Client: My target is a guanylate cyclase domain-containing protein from Actinomycetota, possibly just one domain of it.

Target sequence: MARKEEARSAGATAVRALRQQLAERAAAVLRQDPELRSTAIEVGLVDRAWVDEPGEHPVRTSSPVEVVQRFLERSIERKPSVLGGVGLSAIQLLAAGSTTEDGGSPIPIAITFTDLEGFTSFTASEGDEHALDLLAQHHRTVGPIVRSRGGRVVKRIGDGLMLSFPSPEAAVHAALELVDAPPPPLRLRAGVHCGEAVVSGDDLIGHDVNVAARVADAATGGAVLTTVELRDAVGPLRDVAFGIPESLRLKGLDDPVDVCAVSWR

Starting minibinder, 77 residues: MNLENLSDAQLEELVEALMDYGPENAAFSLMIFYLHIEPGNYELMKFVHRLARRLAPYADDEDRKLIEKMIEDLDAN

Backbone model:
Amino acid sequence: MARKEEARSAGATAVRALRQQLAERAAAVLRQDPELRSTAIEVGLVDRAWVDEPGEHPVRTSSPVEVVQRFLERSIERKPSVLGGVGLSAIQLLAAGSTTEDGGSPIPIAITFTDLEGFTSFTASEGDEHALDLLAQHHRTVGPIVRSRGGRVVKRIGDGLMLSFPSPEAAVHAALELVDAPPPPLRLRAGVHCGEAVVSGDDLIGHDVNVAARVADAATGGAVLTTVELRDAVGPLRDVAFGIPESLRLKGLDDPVDVCAVSWR
Amino acid sequence: MNLENLSDAQLEELVEALMDYGPENAAFSLMIFYLHIEPGNYELMKFVHRLARRLAPYADDEDRKLIEKMIEDLDAN
């Protein structure tokens, strides 16, 4: 009994010592590589406070699994191009080298696009460093909300995000949570649609993806717009209200799209 | 990407992607992932364990010693 207690205590002490050694080593790497440091903070892998004082702060404030997944996705994106988030062909090719069985039959899915209203003006007025800090803060909030509802960040498109969810209800709830937690001083807008998409590497492609993107473009900051298709797939919810449908002619789509605002009750 | 269900081929491609920035940065990534492990997070533990075993041969001597201790800790669970 006493030897088991001493072994457990010695094991816990050894793990704490290992964690401290690893933290010091990791912080040293970040001090020597400003681009890696900026990216790690931007995607929420580490908090800025931890980088400065790794023994005094928790390494992150977001869900661990989602943070690791997000960092890996960002690292893959950086490999082919630092700015390759929009247009994404090179990143898709890298990911598809490992998952090229995709491109088969379309799958049912809920798709959300978000972006930050005024981000371009913010970057122009506040500079690239502040803009990157704001994105890092935003992404730290987005990951946990999306993953807690079974969703995935499919890709980044500038300041915008393409998200997928297994159900229309999850997509609506996540979108509402996201617009309620914007990175100050900017506001987030979101468009939500459901339909079918073809998996292409880590990406999703198809007409319904384009519809979701255009619906998001029609939203104002702080608002969530859905298609009527999404509303009908969700059905009535006790905590969510859908507004009166409006027919919009959206850029790049041949037919008008019926959309409605969605809000918490 | 689902960390729990990575195939061996997917893991190897991830290793290659991390190694494109060199073994020091790959070891850094592994160390950060390990520091994110909380009690009961078996998905992340399994991923870090698999990744550590694949990256250890490429690490320099000092980083490899730390990675080997990490593997010993993960083996105890």

What is the site like?

Consultant: It is mostly helical, with hydrophobic target residues such as L22, V29, V68 and L72 alongside charged ones such as R25, D33 and R78. All structures and changes in binding here are predictions, not measurements.

Client: What does K69F do, in the binder's fourth helix?

Consultant: It is computed to be unfavorable, so the starting design remains the current lead. A flexible, charged side chain becomes an aromatic one, but neither design can be placed reliably on the target, so contacts cannot explain the result.

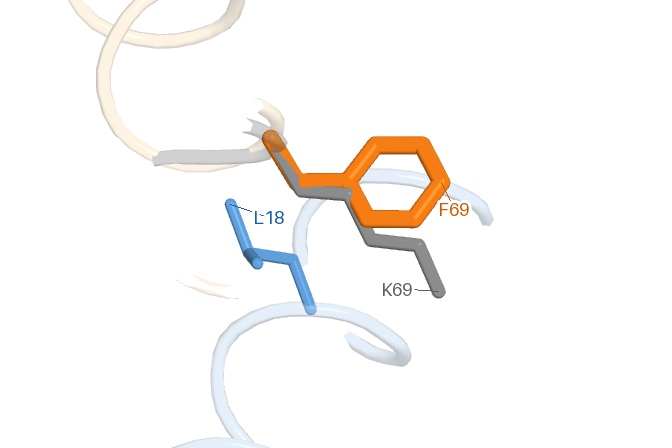
K69F near target L18, with the old binder laid onto the new pose; close-ups show the old side chain gray, the new one orange and target residues blue. Each close-up shows one of several predicted models, with close polar atoms joined by dashes; a bond that most other predictions lack is treated as absent in the text.

Client: And N25K, in the second helix?

Consultant: This variant is expected to be a stronger binder and becomes the current lead. The binder now has a credible placement, where K25 forms a salt bridge with target D33 and rests against target V82. Pairing opposite charges plausibly helps anchor the helix.

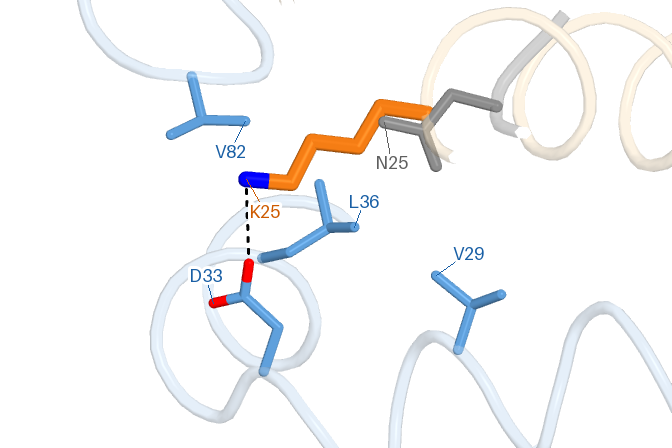
N25K with target V29, D33, L36 and V82.

Client: What about Y21R, in the first helix?

Consultant: Predicted binding is essentially unchanged, and Y21 stays. The tyrosine lies against target V82, G85 and V86, whereas arginine finds no lasting partner. The binder shifts and its K25 gains packing against target D33, which may offset the loss.

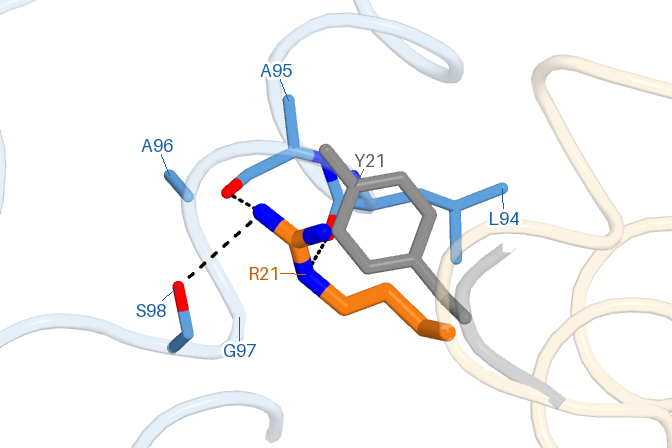
Y21R with target L94, A95, A96, G97 and S98, the old binder overlaid on the new pose.

Client: How does F28A fare, in the second helix?

Consultant: It is computed to be highly favorable and joins N25K in the current lead. Phenylalanine contacts target A26, V29, L30 and L36, while alanine reaches only A26 and V29. The binder repositions: its M1 gains backbone hydrogen bonds to target Q69 and E73, although its L35 leaves target L22 and its H36 leaves target R60. The ring may be too bulky here, with a methyl group letting the helices fit together better.

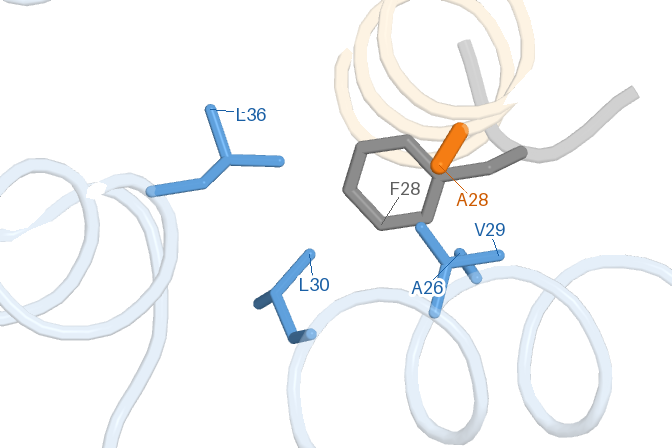
F28A with target A26, V29, L30 and L36.

Client: What happens with M19Q, in the first helix?

Consultant: A much weaker binder is expected, so M19 is retained. A backbone hydrogen bond to target R147 disappears, and as the binder moves, so does the salt bridge from its D20 to target R78. Glutamine has the same backbone, so the polar side chain probably acts indirectly, by altering how the helix sits.

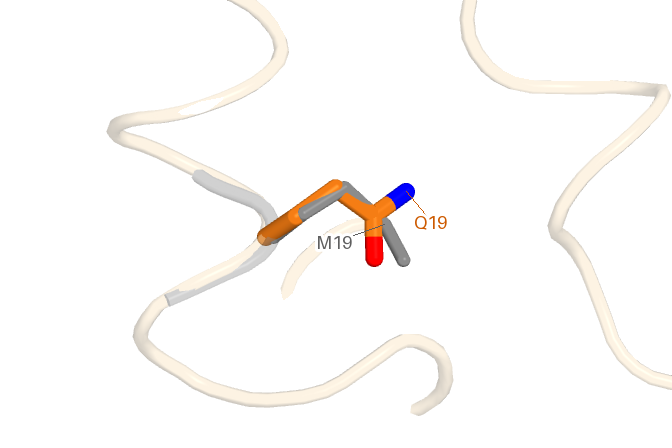
M19Q, the old binder overlaid on the new pose, with no target residue near enough to draw.

Client: And L44G, in the third helix?

Consultant: That mutation is computed to be strongly unfavorable and is dropped. Leucine sits against target P64 and V68; glycine only grazes target L93 and L94 in a shifted pose, and binder M1 loses its hydrogen bonds. Lost hydrophobic packing is a likely cause, and glycine may also loosen the helix.

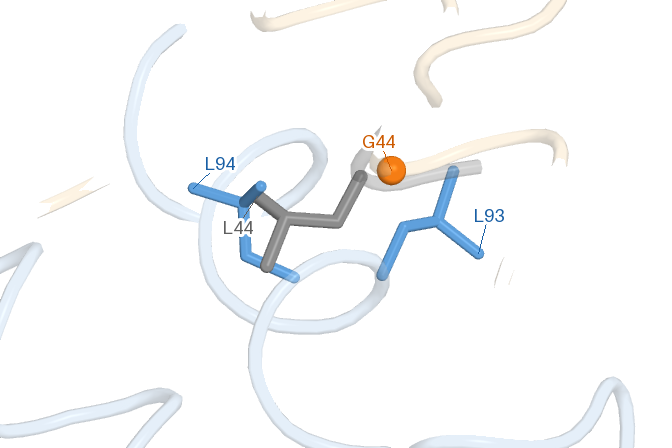
L44G with target L93 and L94, the old binder overlaid on the new pose.

Client: What about N41M, in the loop before that helix?

Consultant: This variant is expected to be a far weaker binder, so N41 stays. Asparagine only brushes target P64 and V65. Methionine meets P64 more fully, but binder E43 loses target V65 and binder L35 loses target P58. The longer side chain may gain its contact at its neighbors' expense.

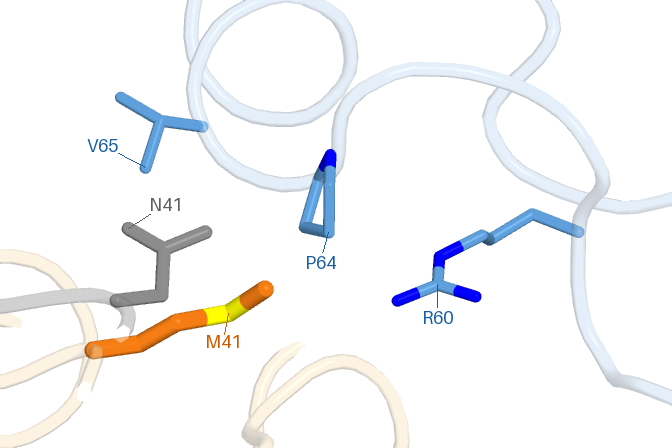
N41M with target R60, P64 and V65.

Client: What does D8K do, in the first helix?

Consultant: It is computed to be neutral and is not carried forward. Aspartate lies against target D202, a like charge. Lysine removes that repulsion but forms no stable contact in the shifted pose, which may be why reversing the charge brings no benefit.

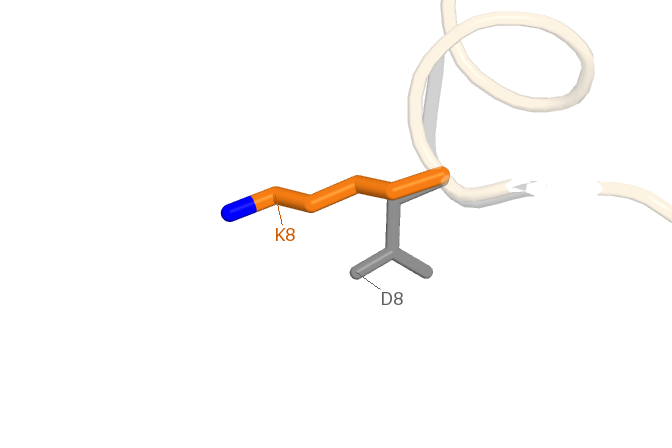
D8K, the old binder overlaid on the new pose, with no target residue within drawing range.

Client: How does K69F behave on the current lead?

Consultant: Here it is computed to be very unfavorable, and K69 is kept. Both side chains touch target L18, but the binder shifts, its S29 losing target F71 and its L35 losing target W50 and P58. Lysine's carbon chain may already supply suitable packing, while a rigid ring disturbs the wider fit.

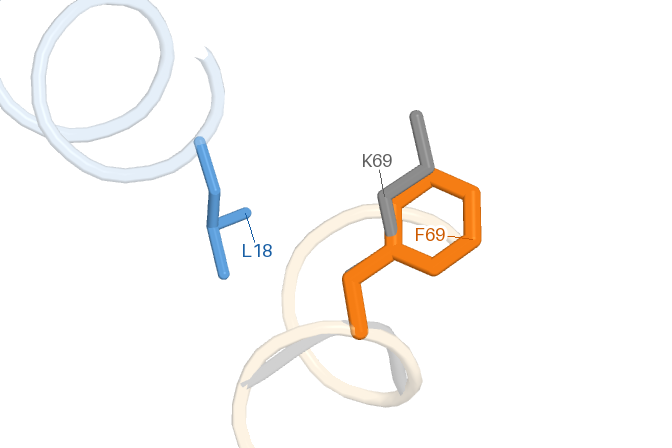
K69F beside target L18, the old binder overlaid on the new pose.

Client: And K25S, in the second helix?

Consultant: Binding is expected to be about the same, so the current lead keeps K25. Serine replaces the salt bridge to target D33 with a hydrogen bond and still touches target L36. As the pose adjusts, binder L14 and L18 gain packing while M1 loses its hydrogen bonds. A neutral partner for D33 can apparently suffice, though the rearrangement may contribute.

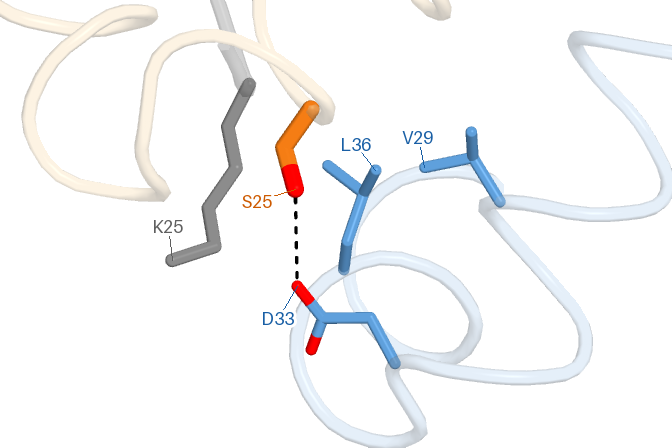
K25S with target V29, D33 and L36.

Client: What comes of M31I, in the same helix?

Consultant: It is expected to give a weaker binder and is set aside. Methionine spans target L22, R25 and A26, but isoleucine misses R25. Binder M1 and A17 also lose contacts, although D20 gains a salt bridge to target K79. A shorter, branched side chain seems less able to follow this surface.

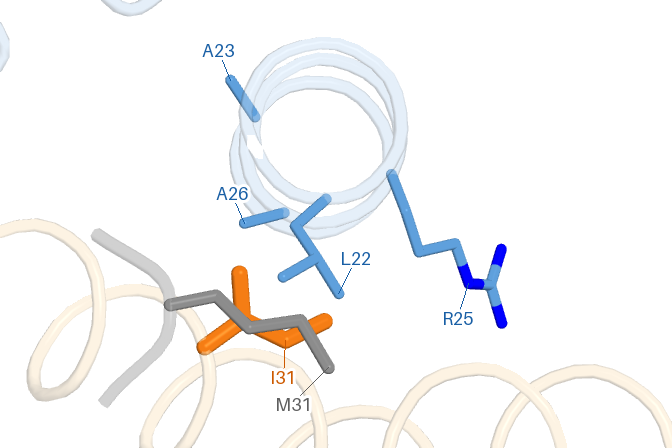
M31I with target L22, A23, R25 and A26.

Client: What about L44A, in the third helix?

Consultant: The computed effect is strongly unfavorable, so L44 remains. Alanine gives up the contacts with target P64 and V68 without replacing them, and the binder shifts. Since alanine suits helices yet fares badly like glycine, missing hydrophobic bulk is the likelier explanation for both.

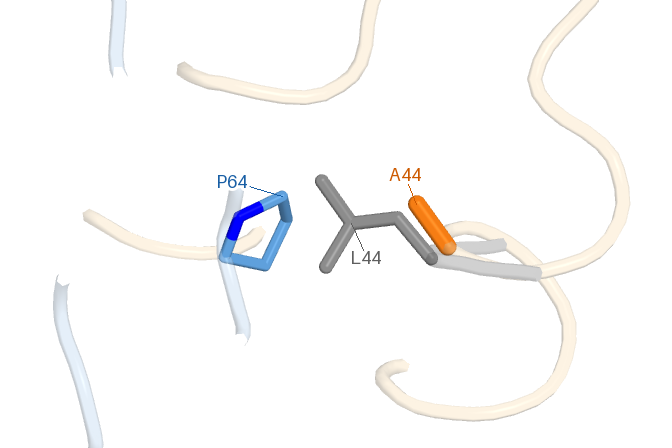
L44A with target P64, the old binder overlaid on the new pose.

Client: And M70L, in the fourth helix?

Consultant: No appreciable change in binding is predicted, and M70 stays. Either side chain rests against target L22, suggesting that both provide enough hydrophobic surface.

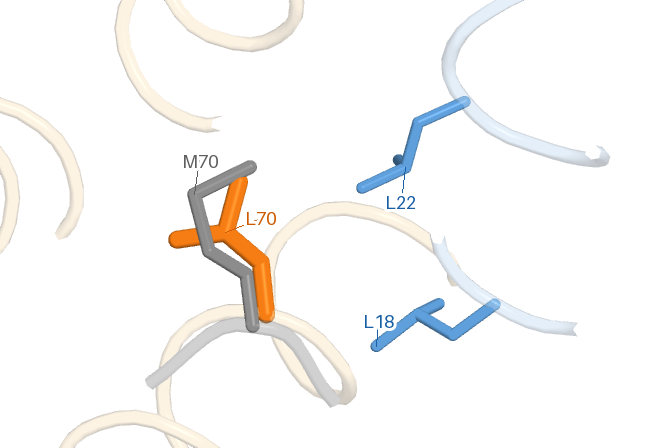
M70L with target L18 and L22.

Client: How does E13I fare, in the first helix?

Consultant: It is computed to be favorable and enters the current lead. Glutamate skims target I76, K79, S89 and Q92, while isoleucine lightly touches target L94. The binder shifts so that its M1 and Q10 also meet L94, though M1 loses its hydrogen bond to target E73. Isoleucine's own contact is slight, so the benefit may come from this resettling around a hydrophobic residue.

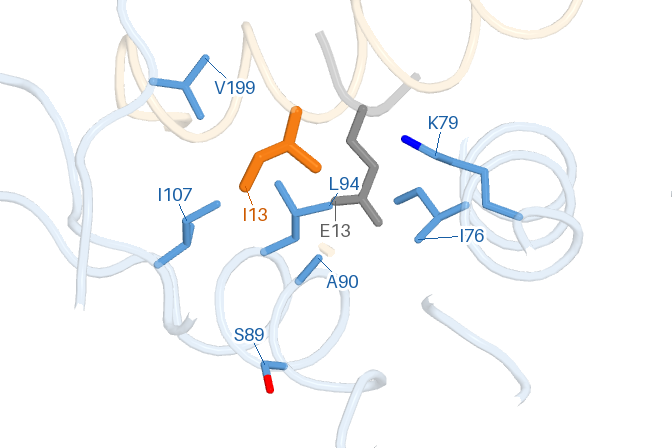
E13I with target I76, K79, S89, A90, L94, I107 and V199.

Client: What does K25A do, in the second helix?

Consultant: The variant is expected to be a weaker binder, so K25 is retained. Alanine still touches target L36 but cannot pair with target D33, and contacts near the binder's N-terminus rearrange. Together with the serine result, this suggests that a polar interaction with D33 matters. The starting asparagine is polar too, so geometry or the surrounding sequence probably also counts.

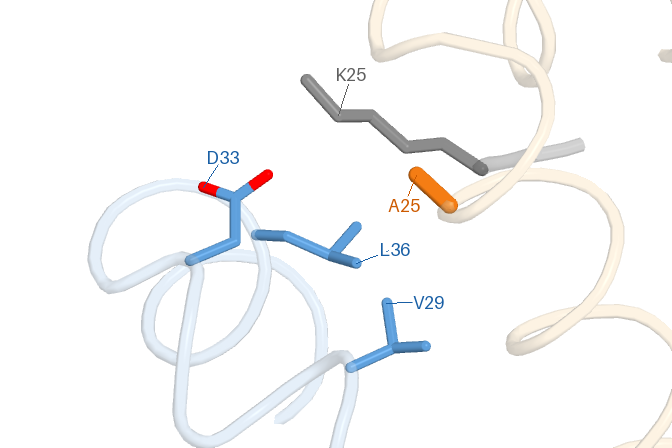
K25A with target V29, D33 and L36.

Client: Which design comes out best overall?

Consultant: The one carrying E13I, N25K and F28A. It is expected to be a far stronger binder than the start, and its interface is modelled with confidence.

Its sequence: MNLENLSDAQLEILVEALMDYGPEKAAASLMIFYLHIEPGNYELMKFVHRLARRLAPYADDEDRKLIEKMIEDLDAN

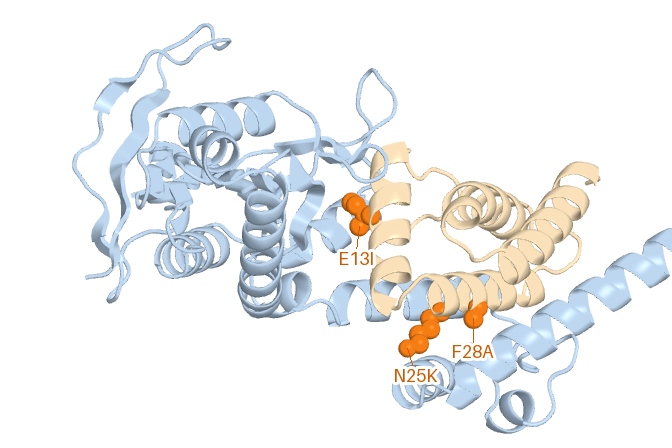
The final complex, with the target pale blue, the binder pale orange and side chains that differ from the start as orange spheres.

Client: So what does this target want from a binder?

Consultant: On the binder's second helix, the predictions favor a small residue at 28 facing target A26 and V29, lysine or serine at 25 to engage target D33, and flexible methionine at 31 along target L22 and R25. Elsewhere they favor leucine at 44 against target P64 and V68, and isoleucine over glutamate at 13, near target L94. Position 70 accepts methionine or leucine.

The modelled interface also draws on binder I32, F33 and L35 for hydrophobic packing, with salt bridges from binder D20 to target R78 and from binder E24 and D63 to target R25, though no variant tests those positions.

The predictions argue against phenylalanine at binder positions 28 and 69, glycine or alanine at 44, alanine at 25, isoleucine at 31, glutamine at 19 and methionine at 41. Overall, they favor matching each side chain's size to its place, since extra local contact can come with a poorer fit across the interface.